# Mutating a nanobody against an AbrB/MazE/SpoVT family protein

Target sequence: MQVNHDAAAVRIVELRTGGKITVPKPFRDMFLKDDRLVEISIKEGKYIVLHEFDYVKRTSNNLKLIGSRKIDLKGCLVIPNKARLALGIHEKDYLELHQEGEQIIKKYITNK

Starting binder sequence: EVQLVESGGGLVQAGGSLRLSCVASGITSISDFMAWYRQPPGNERDWVATILGGTTNYADSVKGRFTVSRDNAKNTLYLQMNSLEPEDTATYYCWDFDKDIWGQGTLVTVSS

The target comes from an AbrB/MazE/SpoVT family DNA-binding domain-containing protein of Metabacillus idriensis. The binder is a 112-residue nanobody (VHH), numbered sequentially rather than by an antibody scheme. All structures and binding effects here are computed predictions, not experimental measurements.

## The site

One side of the target site is helical, presenting K82, L85, A86 and L87, followed by loop residue G88. The starting binder covers it with framework residues Y37, W47 and W102, T50 of CDR2, and W95 and F97 of CDR3.

The other side is made of strands and loops, around target I42 to K46 and S60 to K64. Here the binder places L52, T55 and N57 of CDR2, while its D32 and D98 form salt bridges with target K64. Binder F33, in CDR1, spans the two sides.

## CDR3 and the middle of the interface

Checked in silico, F97A looks like an upgrade on the starting design. The CDR3 phenylalanine lies against target K64, I66, K82 and A86. Alanine gives up that packing but keeps the backbone hydrogen bond to K82. Elsewhere, binder L52 gains target K64, while binder F33 loses target I42 and binder W102 loses target L85. The contacts do not readily explain the gain, though the ring may crowd its neighbours. F97A is carried forward.

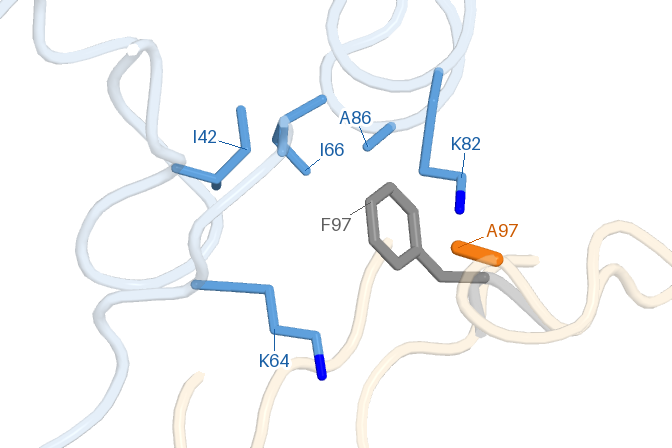
F97A near target I42, K64, I66, K82 and A86, with the old side chain in gray, the new one in orange and target residues in blue. Each close-up shows one of several predicted models, with close polar atoms joined by dashes; a bond that most other predictions lack is treated as absent in the text.

With F33E, the binder is predicted to bind far less tightly than the best design so far. The CDR1 phenylalanine rests on target K64 and A86, whereas the glutamate variant has no reliable bound position. Despite the nearby lysine, burying a carboxylate here probably costs too much. F33 stays.

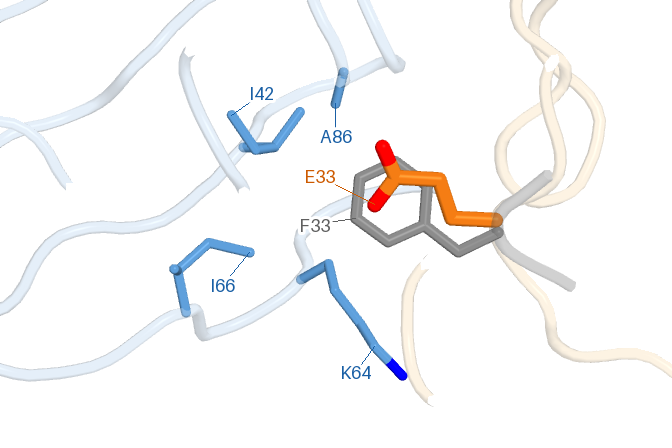
F33E laid onto the earlier design's pose, with target I42, K64, I66 and A86.

Predicted affinity after F33Y is sharply reduced. Tyrosine keeps the ring that meets target K64 and A86 and adds only a hydroxyl, yet the complex can no longer be modelled with confidence. The site may lack either room or a hydrogen-bond partner for that group, and the mutation is dropped.

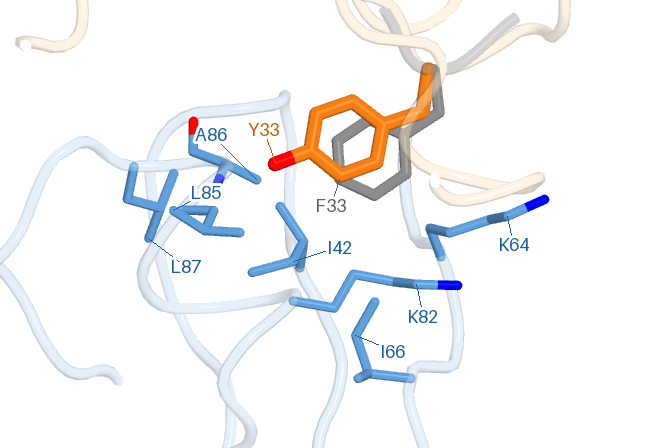
F33Y overlaid on the earlier design's pose, among target residues including K64, K82, L85 and A86.

According to the prediction, the T50M variant binds far worse than the best design so far. Binder T50 hydrogen-bonds to the backbone of target A86, and with methionine no convincing arrangement emerges. Methionine is longer and has no hydroxyl, so both crowding and the missing bond could contribute. T50 is kept.

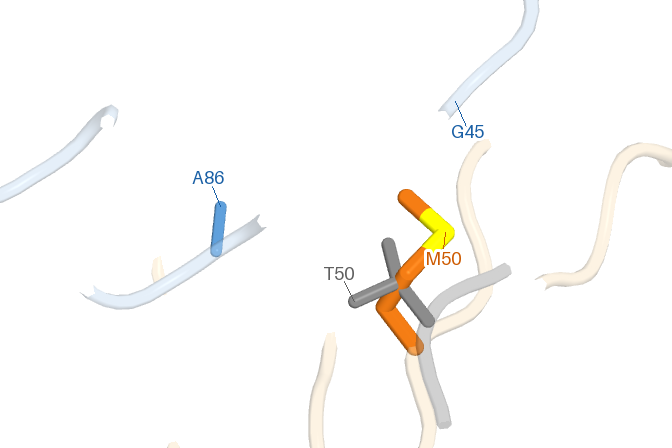
T50M beside target G45 and A86.

Grafting W95L onto the best design so far greatly loosens its modelled grip. The CDR3 tryptophan covers K82, L85 and A86 on the target helix, while the leucine variant cannot be placed reliably. Hydrophobicity alone seems insufficient without the broad face of the indole, and W95 stays.

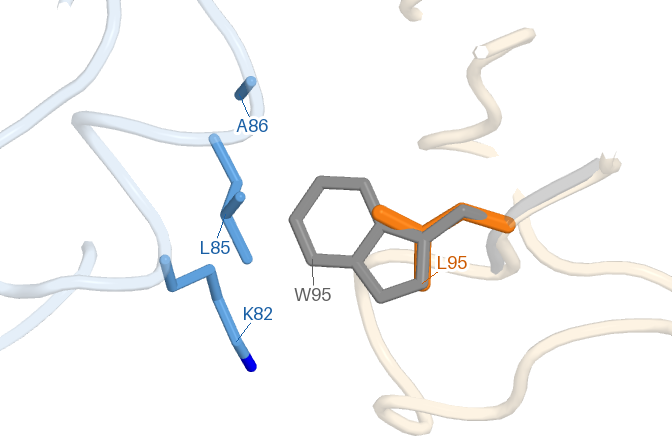
W95L laid onto the earlier design's pose, with target K82, L85 and A86.

## CDR2 and the target loops

In silico, G53N looks like a binder upgrade. Neither glycine nor asparagine holds a steady target contact in this comparison, but binder F33 gains packing against target I42, I66 and K82. The effect may be indirect, with a less flexible residue in CDR2 changing how the binder sits. G53N joins F97A.

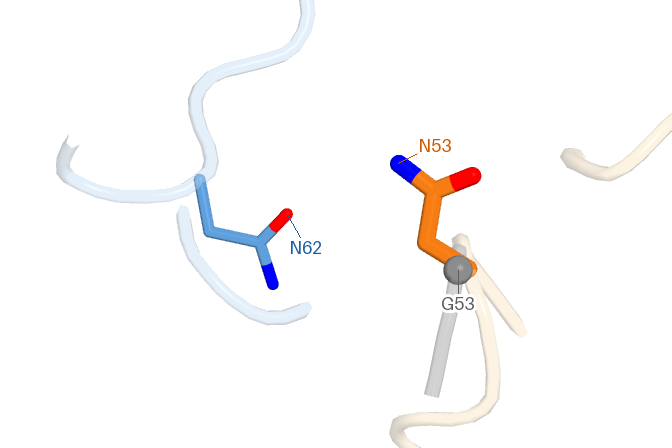
G53N with target N62.

With T55F, the binder appears to bind more tightly in the model. Threonine at this point touches only target E44, while phenylalanine lies against both E44 and N62. The larger side chain plausibly helps by spanning the two target loops. T55F is carried forward too.

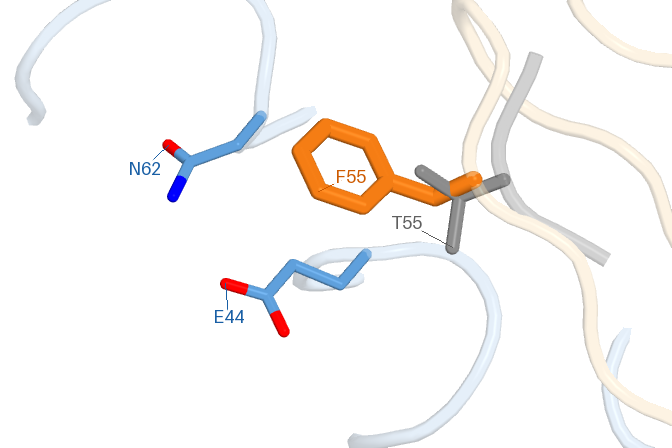
T55F with target E44 and N62.

## Around target K64 and K82

Computed affinity after F33H is greatly reduced. Binder F33 now sits among target I42, K64, I66, K82 and A86, and histidine leaves no dependable picture of the complex. Those side chains, including the lysine stems, offer a largely hydrocarbon surface that probably suits a polar ring poorly. The mutation is set aside.

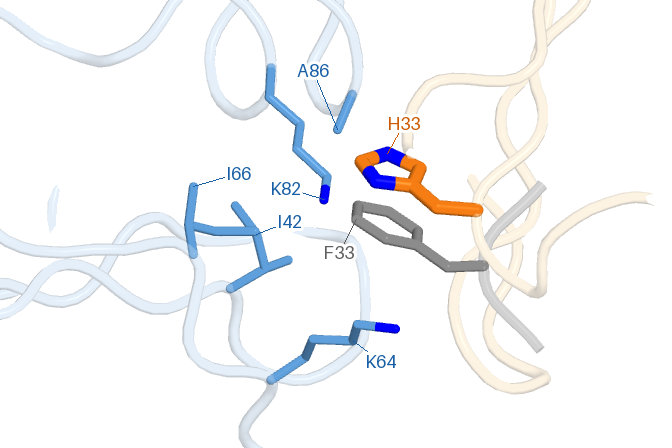
F33H among target I42, K64, I66, K82 and A86.

According to the prediction, the D98E variant binds about as well as the best design so far. Both acids form a salt bridge from CDR3 to target K64, and the flexible lysine presumably accommodates the extra methylene. With no clear gain, D98 is retained.

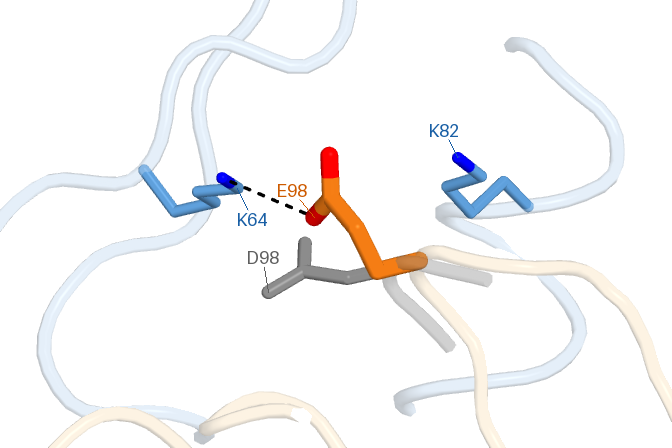
D98E with target K64 and K82.

Grafting A97S onto the best design so far loosens its predicted grip substantially. Serine keeps alanine's backbone hydrogen bond to target K82 and adds packing there. Binder D32, L52 and W102 gain contacts with target K64, E44 and L85 respectively, but binder F33 loses target K82, and L52 loses target I42 and G45. This mixed exchange does not account for so large a drop, although a poorly satisfied hydroxyl is one possible cost. A97 stays.

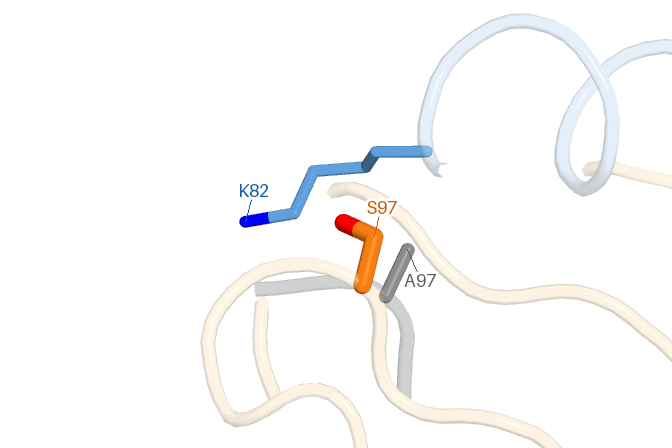
A97S next to target K82.

## The target's strand edge and neighbouring helix

Checked in silico, N57L looks like a major downgrade. Binder N57 hydrogen-bonds to the backbone of target G45 and rests against G45 and K46. Leucine keeps K46 and reaches target L87, but its side chain cannot make the hydrogen bond. The new nonpolar contact seems a poor substitute, so N57 is kept.

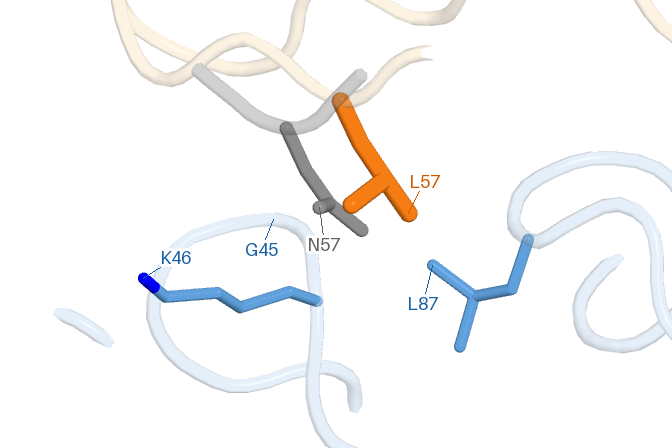
N57L with target G45, K46 and L87.

With L52N, the binder is expected to bind much less tightly. The CDR2 leucine nestles against target I42, G45 and K64, while the asparagine variant finds no well-defined placement. The two side chains are similar in size, which points to polarity as the likely problem. L52 stays.

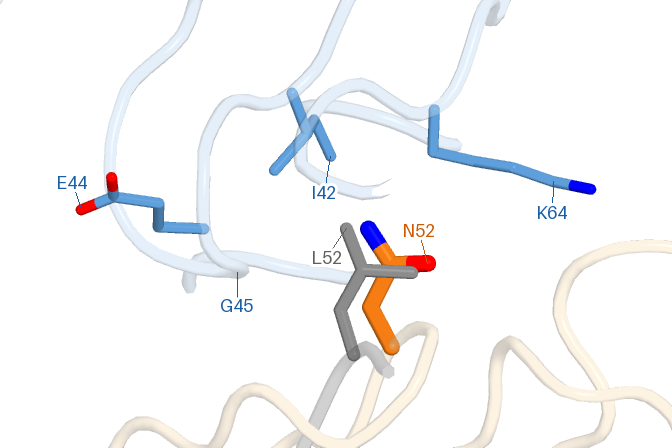
L52N with target I42, E44, G45 and K64.

Modelled affinity after N57R falls steeply. In place of asparagine's bond to the target G45 backbone and its contact with K46, there is only an uncertain complex. Arginine may be too long to reproduce that bond, and it would bring a positive charge near target K46. It is not kept.

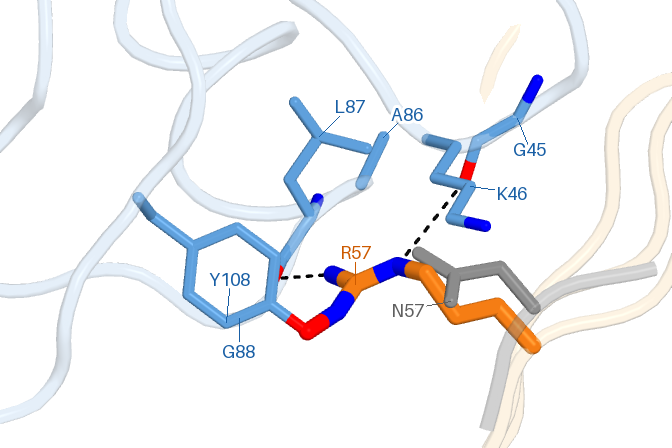
N57R with target G45, K46, A86, L87, G88 and Y108.

The prediction has the N57Y variant binding far worse than the best design so far. Like leucine, tyrosine touches target K46 and L87 and loses the hydrogen bond to G45. Taken together, the replacements suggest that this position depends on a short polar group meeting the target backbone at the proper distance. N57 remains.

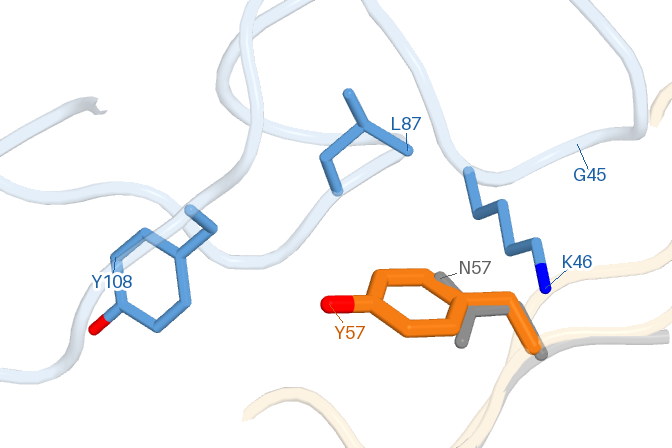
N57Y with target G45, K46, L87 and Y108.

Grafting W95K onto the best design so far severely weakens its computed grip. Tryptophan's cover over target K82, L85 and A86 gives way to a complex with no trustworthy orientation. Like leucine, lysine lacks a wide flat surface, and its charge may also repel target K82. W95 is retained.

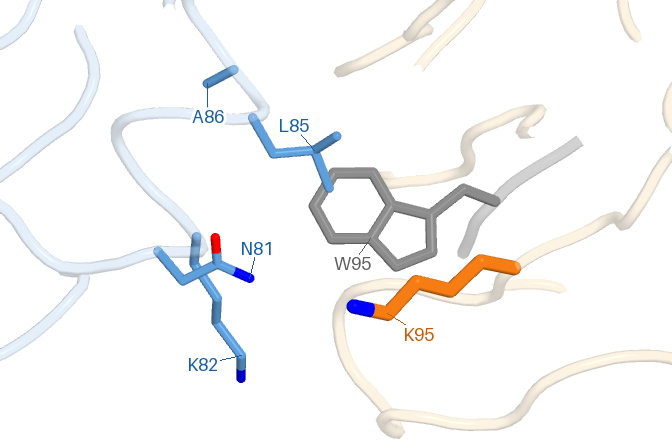
W95K with target N81, K82, L85 and A86.

## Between target E44 and K64

In silico, L52R looks like a large downgrade. Leucine fits against target I42, G45 and K64, but the arginine variant does not settle into a credible binding mode. A long, charged side chain is probably hard to bury here, especially beside target K64. The mutation is dropped.

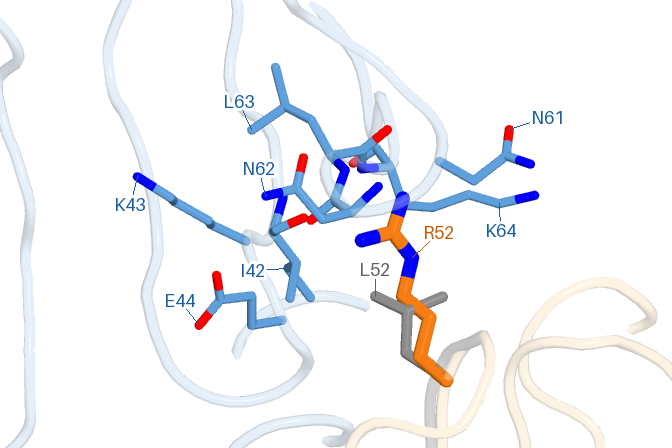
L52R overlaid on the earlier design's pose, with target I42 to E44 and N61 to K64.

With F33V, the binder is predicted to bind more tightly. Phenylalanine touches target I42, K64, I66, K82 and A86, of which valine keeps only K64. Around it, binder D32 gains a salt bridge to target K64, and binder T50 and L52 gain packing against target A86 and E44 respectively. Binder W47 loses a hydrogen bond to the target A86 backbone, and L52 loses target G45.

Unlike glutamate, tyrosine and histidine, valine brings no polar group, and its smaller size may let neighbouring residues seat better. F33V is carried forward.

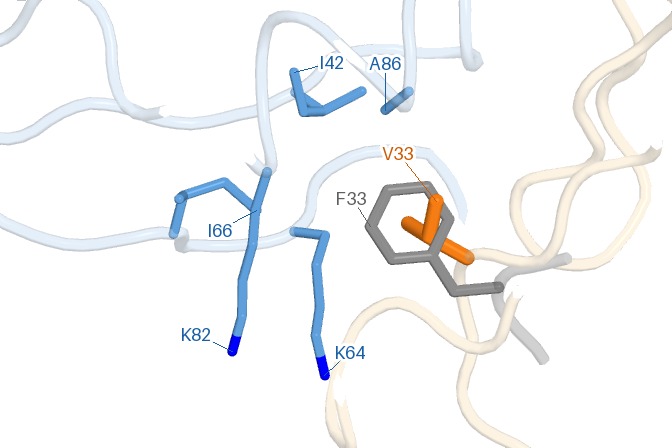
F33V among target I42, K64, I66, K82 and A86.

Predicted affinity after L52V is reduced. Binder L52 now reaches target I42, E44, N62, L63 and K64, whereas valine meets only E44 and G45. Valine preserves the nonpolar character but seems too short to reach the target strand carrying L63 and K64. L52 stays.

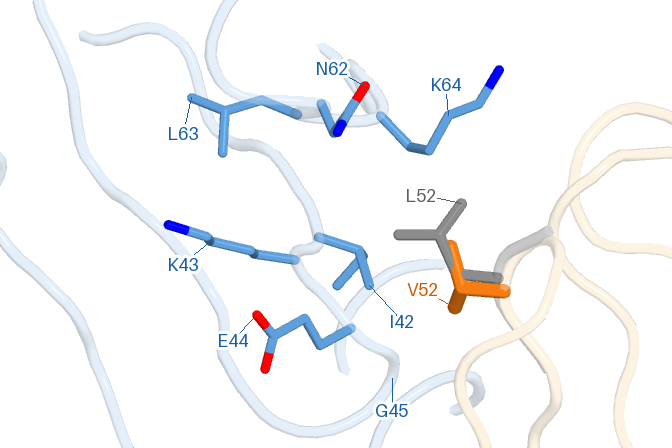
L52V with target I42 to G45 and N62 to K64.

According to the prediction, the F55K variant binds worse than the best design so far. Phenylalanine lies across target E44, N61 and N62. Lysine keeps E44 and N62 but loses N61, and binder L52 loses target L63. No salt bridge to E44 appears in return, so the ring's coverage seems more useful than an opposite charge. F55 is kept.

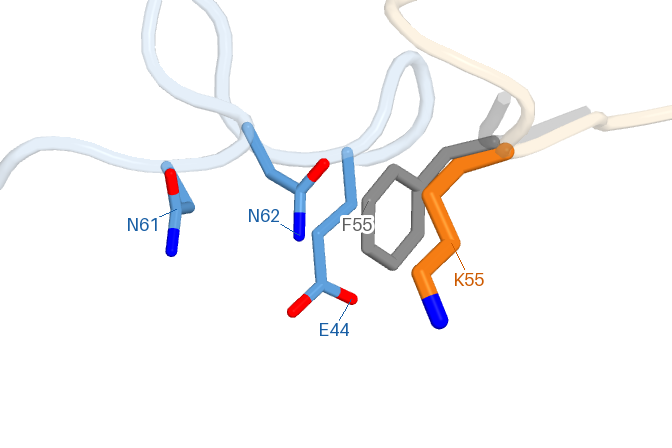
F55K with target E44, N61 and N62.

## The whole interface

The best design overall carries F33V, G53N, T55F and F97A. It is predicted to bind far better than the starting design, and its interface is modelled with confidence. In this complex, binder N53 touches target N61 and hydrogen-bonds to its backbone, while binder D98 and D100 both contact target K82.

Final binder sequence: EVQLVESGGGLVQAGGSLRLSCVASGITSISDVMAWYRQPPGNERDWVATILNGFTNYADSVKGRFTVSRDNAKNTLYLQMNSLEPEDTATYYCWDADKDIWGQGTLVTVSS

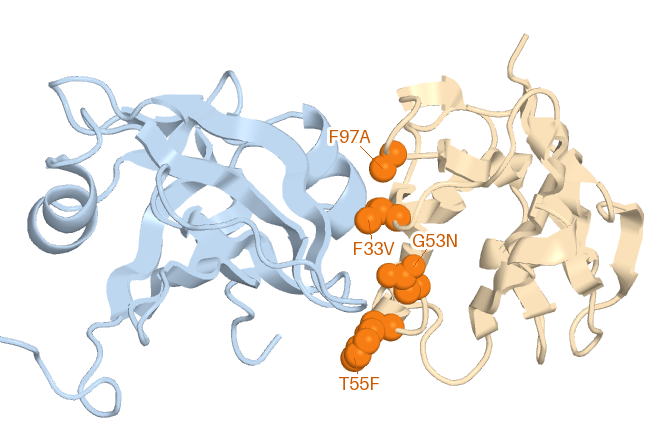
The final complex, with the target in pale blue, the binder in pale orange and the side chains changed by F33V, G53N, T55F and F97A as orange spheres.

## What this target wants from a binder

The predictions favor nonpolar side chains sized to their positions. On the binder, that means a broad W95 over the target helix, a leucine at 52 reaching across the strands, and an aromatic F55 across the loops. At 33 and 97, the smaller valine and alanine are preferred to phenylalanine, even though they touch less of the target.

They also favor short polar side chains that bond to the target backbone: binder T50 to target A86, N57 to G45 and, in the final model, N53 to N61. Binder D32 and D98 pair with target K64, and glutamate serves about equally at 98. Framework residues Y37, W47 and W102 line the helical side, though no variant tests them.

The changes to avoid, by these predictions, are polar or charged groups at binder 33 and 52, serine at 97, bulkier replacements at 50 and 57, a shorter side chain at 52, and loss of the ring at 55 or 95. A nearby opposite charge on the target does not appear to justify giving up well-fitted packing.